# Designing an antibody against the FGD4 PH domain

The target was the PH domain of rat FYVE, RhoGEF and PH domain-containing protein 4 (FGD4).

Target sequence: ELIKEGQILKLAARNTSAQERYLFLFNNMLLYCVPRFSLVGSKFTVRTRVGIDGMKIVETHNEEYPHTFQVSGKERTLELQASSEQDKEEWIKALQESID

Starting antibody Fv, numbered sequentially along each chain: VH: QVQLVQSGAEVKKPGASVKVSCKASGYIDDETYNNWMRQAPGQGLEWMGWINLETRKTTYADKFQGRVTFTLDTSISTAYMELSRLRSDDTAVYYCARDDPRLLSASFAYWGQGTLVTVSS VL: DVVMTQSPLSLPVTLGQPASISCRSSQSLVRSDGKTYLHWYLQKPGQSPQLLIYLVSNRDSGVPDRFSGSGSGTDFTLKISRVEAEDVGVYYCMQSVNGLDTFGQGTKLEIK

Structure prediction before any mutation:
């Protein structure tokens, strides 16, 4: 069941800029995708599927990048930047509820 | 299993260039960095810089700025380090290394076997 | 240019005894995310370096629990509770706090 989807920014572990990504949150997994545009319209390339089982969500704070939070699963750890503090709170809430 | 396999040893004359390759296998994430280090005989490790595997943005240590170039050929999962205007004190073992994206730690979890470059007249 | 200073540079140890290596940085290794970007590597004779400890105190997969890391800010320690023959090699601390990574000079551990 699809719970939430939307554009997000991803921060690398090193001192680099934020990069455009797209998330699909289902009741059992989070799909971490890169938006692609093709002759037949918009498509997404799945980079990672992060299972909800064992997932951890941590609010983070960064001097250069506001509205950040971290998603950790068995597959990888992602530092993400939402478009606003409200968007950040909505993502964290949706993710936390899916974990429950 | 992640492996980083480097090209073989090279002998060069002063003033020449060398290009060392680093081929990754089992490494499925292109959102991390390929790092380069060197180690002169009997000396410690020296960081040379990195290249972002997705954007190809580079950062070079000041000592090598202007002499070193990092590139990628993603079709064969290979990173390259080219060092120009070689001198005898560039004689060293050159290493590539990569992060583990599951750690989010900016550490070097995977290392190549090293490539000896000897610069002698 | 963060300077990393290790001590001692040479560490002879009797098998089965503890060992301790100090690493000090010229600047704080804490980023704005609250993490401390200090790592330890071991280079065994004739081998490439291998990651031992990341972010001060986390052991990499497969690293024995006799290795432990600690410290904060600018002062860090690697401890080996009981040295074994396979622990011989050169230990390096490294910082990655600001995108311009630097290593300590190395500490050569030898069995005496």
């Amino acid at each position: 069941e699809l719970i939430k989807e939307g554009q997000i920014l991803k921060l690398a572990a090193r001192n680099t800029s934020a990069q455009e990504r797209y998330l699909f949150l289902f009741n059992n997994m989070l799909l971490y995708c890169v938006p692609r545009f093709s002759l037949v319209g918009s498509k997404f390339t799945v980079r990672t599927r992060v299972g909800i089982d064992g997932m951890k969500i941590v609010e983070t704070h960064n001097e250069e990048y506001p509205h950040t939070f971290q998603v950790s699963g068995k597959e990888r750890t992602l530092e993400l930047q939402a478009s606003s503090e409200q968007d950040k709170e909505e993502w964290i809430k949706a993710l936390q509820e899916s974990i429950d | 299993q992640v492996q980083l396999v480097q090209s073989g040893a090279e002998v060069k004359k002063p003033g020449a260039s060398v290009k060392v390759s680093c081929k990754a296998s089992g490494y499925i994430d292109d959102e991390t960095y390929n790092n380069w280090m060197r180690q002169a005989p009997g000396q410690g490790l020296e960081w040379m810089g990195w290249i972002n595997l997705e954007t190809r943005k580079t950062t070079y240590a000041d000592k090598f700025q202007g002499r070193v170039t990092f590139t990628l050929d993603t079709s064969i999962s290979t990173a390259y380090m080219e060092l120009s205007r070689l001198r005898s004190d560039d004689t060293a073992v050159y290493y590539c290394a990569r992060d583990d994206p599951r750690l989010l730690s900016a550490s070097f979890a995977y290392w190549g076997q090293g490539t000896l470059v000897t610069v002698s007249s | 240019d963060v300077v990393m200073t290790q001590s001692p540079l040479s560490l002879p140890v009797t098998l089965g005894q503890p060992a301790s290596i100090s690493c000090r940085s010229s600047q704080s290794l804490v980023r704005s995310d609250g993490k401390t970007y200090l790592h330890w590597y071991l280079q065994k004779p004739g081998q490439s370096p291998q990651l031992l400890i990341y972010l001060v105190s986390n052991r990499d997969s497969g690293v024995p629990d006799r290795f432990s890391g600690s410290g904060s800010g600018t002062d860090f320690t690697l401890k080996i509770s009981r040295v074994e023959a396979e622990d011989v090699g050169v230990y390096y601390c490294m910082q990655s706090v600001n995108g311009l990574d630097t290593f300590g000079q190395g500490t050569k551990l030898e069995i005496k």

Every structure and binding outcome here is a prediction from computer modelling, not a measurement.

## 1. Heavy-chain E31S

Heavy-chain Glu31 formed salt bridges with target Lys10, Arg21, Arg47 and Arg76, and a hydrogen bond with target Tyr32. Judged against the starting baseline, the E31S variant's predicted hold on the target was looser. Serine made no lasting contact, probably lacking both the reach and the charge for this basic cluster. Glu31 stayed.

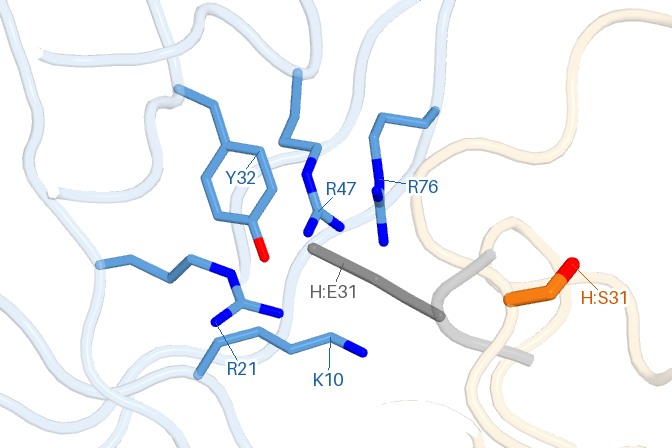
Heavy-chain E31S, with the old side chain gray, the new one orange, and target Lys10, Arg21, Tyr32, Arg47 and Arg76 blue. The close-ups each come from a single predicted structure, whose polar contacts are dashed; some don't hold up in repeat predictions, and the text doesn't count them.

## 2. Light-chain D101Y

Light-chain Asp101, in CDR-L3, formed a salt bridge with target Arg14. Following D101Y, the modelled complex was much less stable. The variant could not be placed reliably, so its contacts were unknown, though trading arginine's charged partner for a bulky ring was a plausible cause. Asp101 remained.

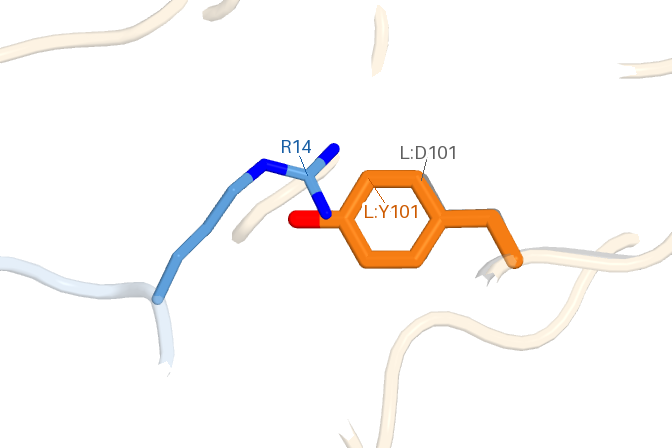
Light-chain D101Y, laid onto the earlier design's pose, with target Arg14.

## 3. Heavy-chain N52D

Heavy-chain Asn52, in CDR-H2, had no consistent target contact. With N52D introduced, the predicted verdict for binding was improvement, and the variant became the baseline. Aspartate made no steady contact either, but heavy-chain Asp99 gained a salt bridge with target Arg14. Extra negative charge may have suited this basic surface from a distance.

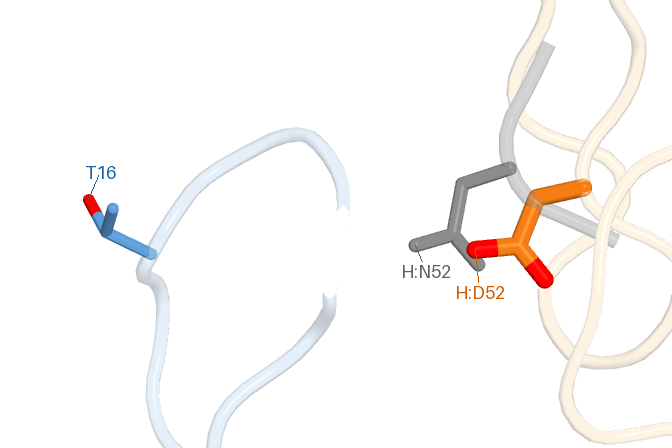
Heavy-chain N52D with target Thr16.

## 4. Heavy-chain E54D

Heavy-chain Glu54 formed salt bridges with Arg21 and Arg47 on the target's strands. Against the baseline, the E54D variant's computed hold was far firmer, and the replacement was kept. Aspartate preserved those bridges, while heavy-chain Tyr33 gained a hydrogen bond to target Arg14's backbone and heavy-chain Arg102 met target Lys74. The shorter acid perhaps let neighbouring loops settle closer.

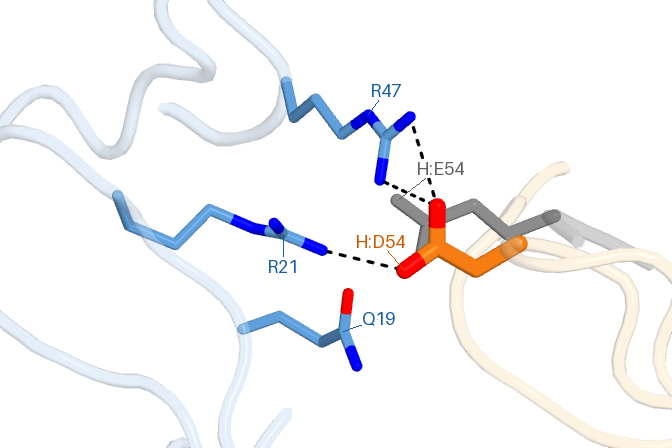
Heavy-chain E54D with target Gln19, Arg21 and Arg47.

## 5. Light-chain S96A

Light-chain Ser96, in CDR-L3, only grazed target Arg14. Following S96A, the modelled complex was about equally stable. Alanine made no lasting contact, suggesting that the hydroxyl had contributed little. The baseline kept serine.

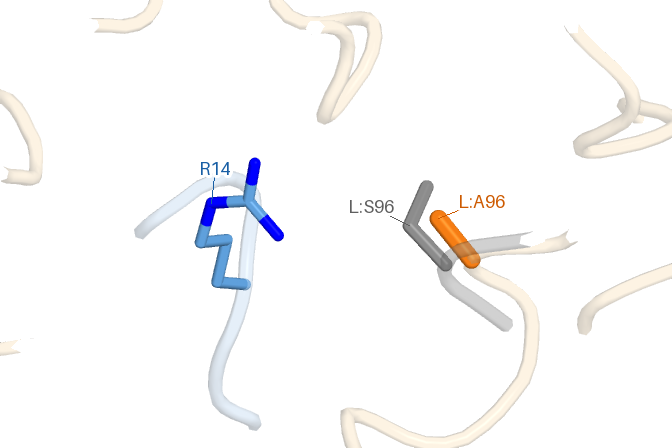
Light-chain S96A with target Arg14.

## 6. Light-chain S32A

Light-chain Ser32 lay along a target loop, hydrogen-bonding to Asn62, pairing backbones with Glu63 and resting against Glu64. With S32A, the predicted verdict was essentially no change. Alanine lost the Asn62 bond but kept the rest, and heavy-chain Arg102 left target Lys74. Neither loss seemed costly, but the replacement was not adopted.

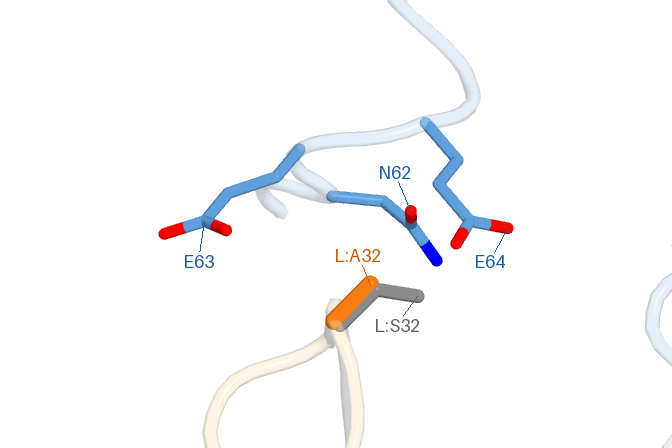
Light-chain S32A with target Asn62, Glu63 and Glu64.

## 7. Heavy-chain D29G and N35W, light-chain D101E

Heavy-chain Asp29 formed a salt bridge with target Arg76, while target Arg14 had a hydrogen bond with heavy-chain Asn35 and a salt bridge with light-chain Asp101. With D29G, N35W and D101E together, the predicted hold was far looser than the baseline's, and all were dropped.

Glu101 kept its bridge, but Gly29 lost contact and Trp35 only brushed Arg14. That target arginine gained contacts with light-chain Arg31 and Ser96, yet lost heavy-chain Trp50 and its hydrogen bond with heavy-chain Tyr33. Lost charge or crowding could have been responsible; no single replacement could be blamed.

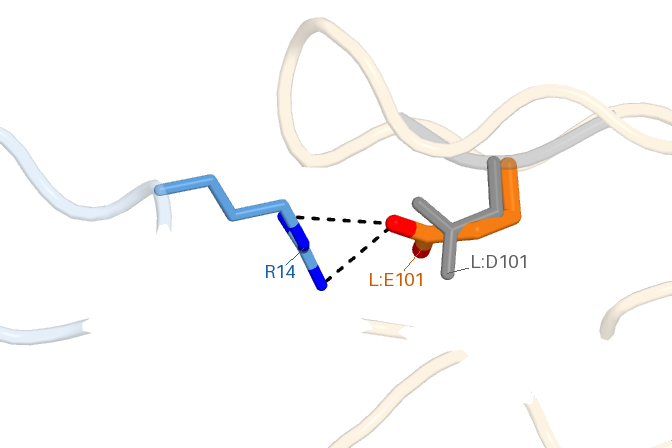
Light-chain D101E with target Arg14.

## 8. Heavy-chain E31Q

Heavy-chain Glu31 still engaged the target's basic cluster and Tyr32. Following E31Q, the computed complex was less stable. Glutamine merely skimmed target Lys10 and the stretch from Arg76 to Glu79. Because it is nearly glutamate's size, this result and E31S together pointed to charge as the key property. Glu31 was retained.

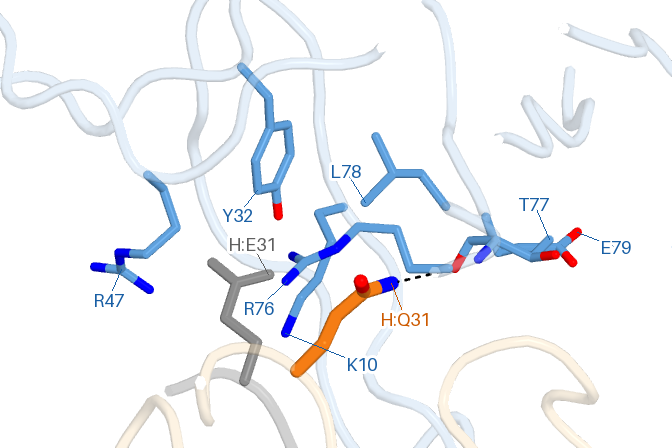
Heavy-chain E31Q with target Lys10, Tyr32, Arg47 and Arg76 to Glu79.

## 9. Heavy-chain Y33K

Heavy-chain Tyr33, in CDR-H1, lay against target Arg14 and hydrogen-bonded to the target backbone at Ala13 and Arg14. With Y33K, the predicted verdict was severe impairment, so the baseline stood. Lysine still touched Arg14, but heavy-chain Asn35 lost its hydrogen bond to that residue. Repulsion between neighbouring positive charges was a likely cause.

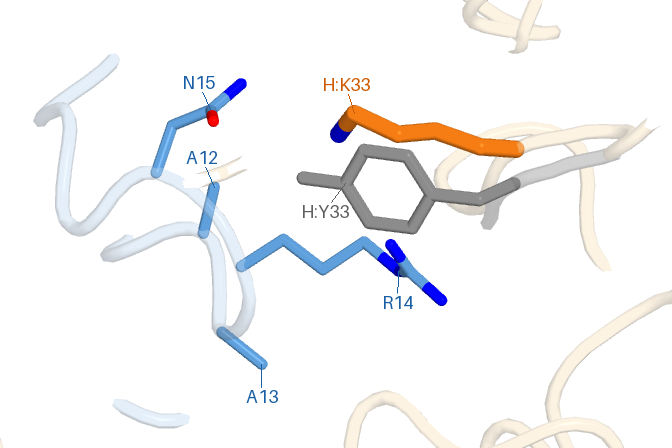
Heavy-chain Y33K with target Ala12, Ala13, Arg14 and Asn15.

## 10. Light-chain D33Q

Light-chain Asp33, in CDR-L1, made glancing contact with target His61 and Asn62. Compared with the baseline, the D33Q variant's modelled hold was looser, and it was set aside. Glutamine rested against Asn62, while heavy-chain Arg102 left target Lys74. That same loss had seemed harmless with S32A, so the contacts did not explain the result.

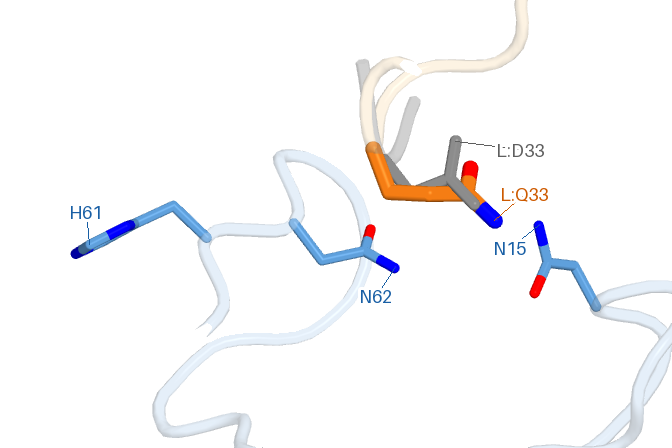
Light-chain D33Q with target Asn15, His61 and Asn62.

## 11. Heavy-chain D52L

Heavy-chain Asp52 still had no regular partner on the target. Following D52L, the predicted complex was much less stable, so aspartate stayed. Leucine grazed target Thr16 and Ser17, and heavy-chain Tyr33 gained contacts, but heavy-chain Asp54 lost its salt bridge with target Arg47. Swapping an acid for a hydrophobic side chain may have weakened attraction and shifted the loop.

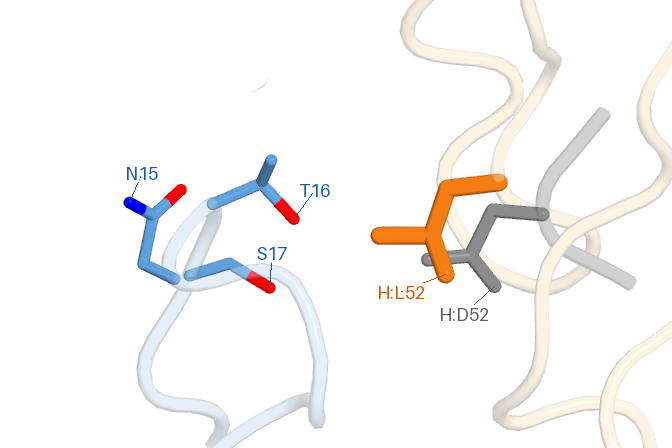
Heavy-chain D52L with target Asn15, Thr16 and Ser17.

## 12. Heavy-chain W50F, A106E and S107W

Heavy-chain Trp50 and Ala106 sat against target Arg14, which heavy-chain Ser107 touched lightly. With W50F, A106E and S107W, the predicted verdict was severe impairment, and none was kept.

Phe50 touched target Arg14 and Thr16, Glu106 met target Ala13 and Arg14 without a salt bridge, and Trp107 found no steady partner. Elsewhere, hydrogen bonds formed to target Thr16, while packing against target Lys10, Lys74 and Glu79 diminished. Added bulk may have distorted CDR-H3, though the replacements' effects could not be separated.

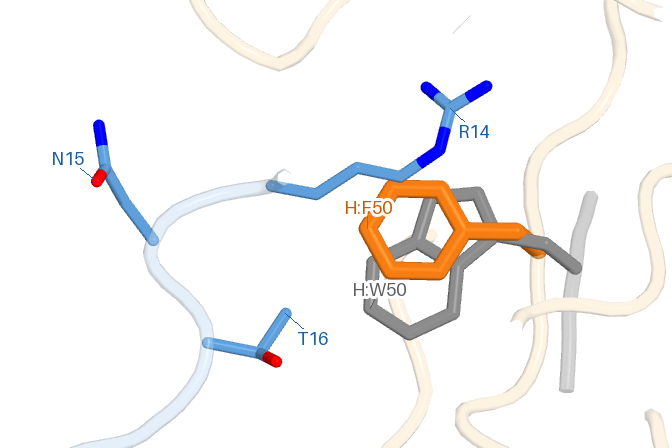
Heavy-chain W50F with target Arg14, Asn15 and Thr16.

## 13. Heavy-chain D30E and Y33D, light-chain D60A

Heavy-chain Asp30 formed a salt bridge with target Arg47, heavy-chain Tyr33 engaged target Ala13 and Arg14, and light-chain Asp60 had no lasting contact. With D30E, Y33D and D60A together, the computed hold was firmer, making this variant the baseline.

Glu30 kept its bridge, Asp33 formed one with target Arg14, and Ala60 remained unengaged. Heavy-chain Trp50 gained contact with target Ala13 and Thr16, although heavy-chain Asp99 lost its Arg14 bridge. A benefit from acid at position 33 would fit the Y33K result, but Y33D was never tested alone.

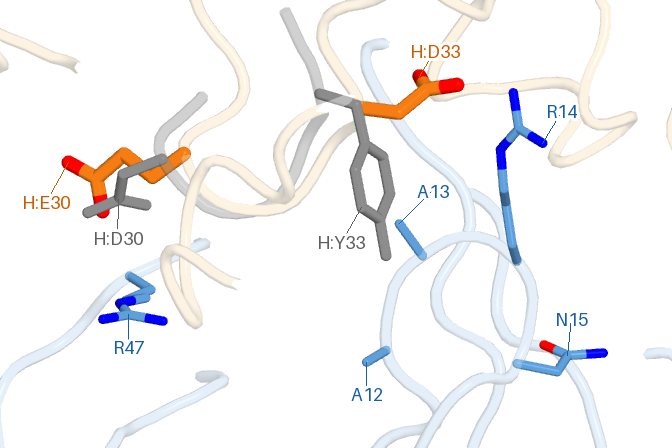
Heavy-chain Y33D and D30E with target Ala12 to Asn15 and Arg47.

## 14. Heavy-chain T32V and R102Q, light-chain D33N

Heavy-chain Thr32 brushed target Ala13, and light-chain Asp33 touched target Asn62. Heavy-chain Arg102 lay against target Glu75 and Arg76, its backbone hydrogen-bonding to target Thr77. Following T32V, R102Q and D33N, the modelled complex was less stable, so the baseline stood.

Val32 lost contact, as did heavy-chain Trp50 with target Ala13. Asn33 and Gln102 kept their predecessors' contacts, and Gln102 added hydrogen bonds to the target backbone at Gly73 and Lys74. Losing the light-chain acid echoed D33Q, but the cause remained uncertain.

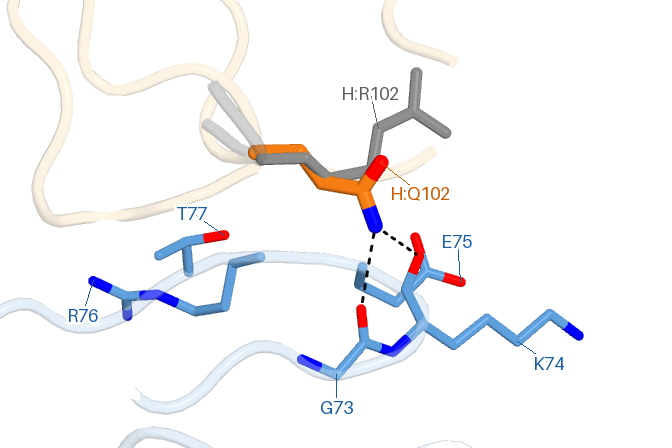
Heavy-chain R102Q with target Gly73 to Thr77.

## 15. Heavy-chain D52N

Heavy-chain Asp52 now lightly touched target Ala12, Ala13 and Thr16. With D52N restoring the original residue, the predicted verdict was impairment. Asparagine made no consistent contact, and heavy-chain Trp50 lost target Ala13 and Thr16. Since the two side chains are similar in shape, charge again seemed to matter. Asp52 stayed.

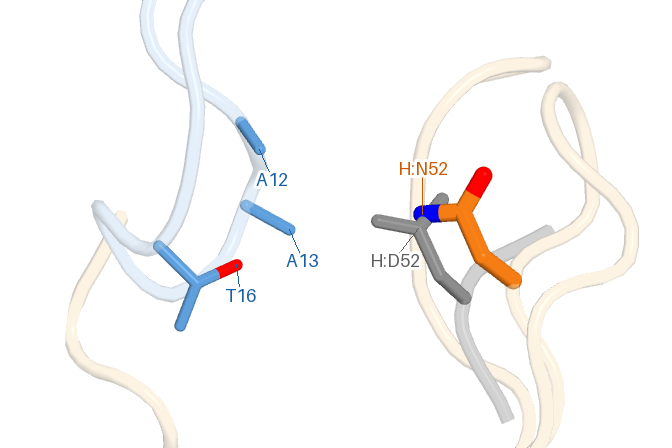
Heavy-chain D52N with target Ala12, Ala13 and Thr16.

## The final design

Variant 13 was the best overall, predicted to bind far better than the start. It carried heavy-chain D30E, Y33D, N52D and E54D, plus light-chain D60A.

Final sequences: VH: QVQLVQSGAEVKKPGASVKVSCKASGYIDEETDNNWMRQAPGQGLEWMGWIDLDTRKTTYADKFQGRVTFTLDTSISTAYMELSRLRSDDTAVYYCARDDPRLLSASFAYWGQGTLVTVSS VL: DVVMTQSPLSLPVTLGQPASISCRSSQSLVRSDGKTYLHWYLQKPGQSPQLLIYLVSNRASGVPDRFSGSGSGTDFTLKISRVEAEDVGVYYCMQSVNGLDTFGQGTKLEIK

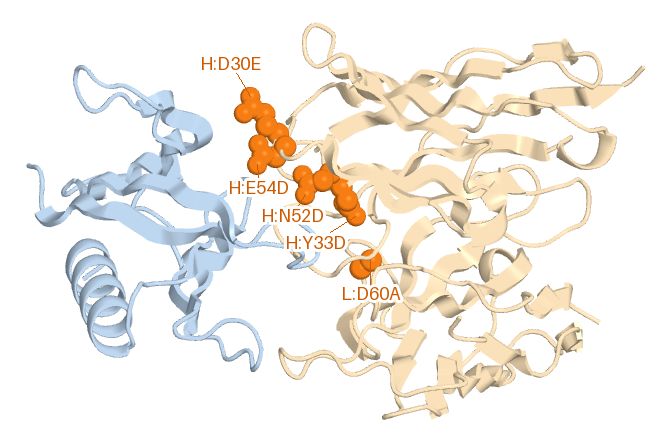
The whole final complex, with the target pale blue, the antibody pale orange and the changed side chains as orange spheres.

## What this target wants

The predictions favored acids facing the target's basic residues. On the heavy chain, that meant glutamate at 31 for target Lys10, Arg21, Arg47 and Arg76, supported by acids at 29 and 30. Aspartate beat glutamate at 54, and beat asparagine and leucine at 52 despite little direct contact.

Around target Arg14, the favored design combined acids (heavy-chain Asp33 and light-chain Asp101) with a hydrogen-bonding heavy-chain Asn35 and an aromatic heavy-chain Trp50. Heavy-chain Pro101, Arg102 and Leu104 covered target Glu75 to Thr77. The light chain did best with aspartate at 33, while tolerating alanine at 32 or 96.

The predictions argued against neutralizing heavy-chain positions 31 and 52, placing lysine beside target Arg14 and, less certainly, crowding that arginine with new aromatic rings.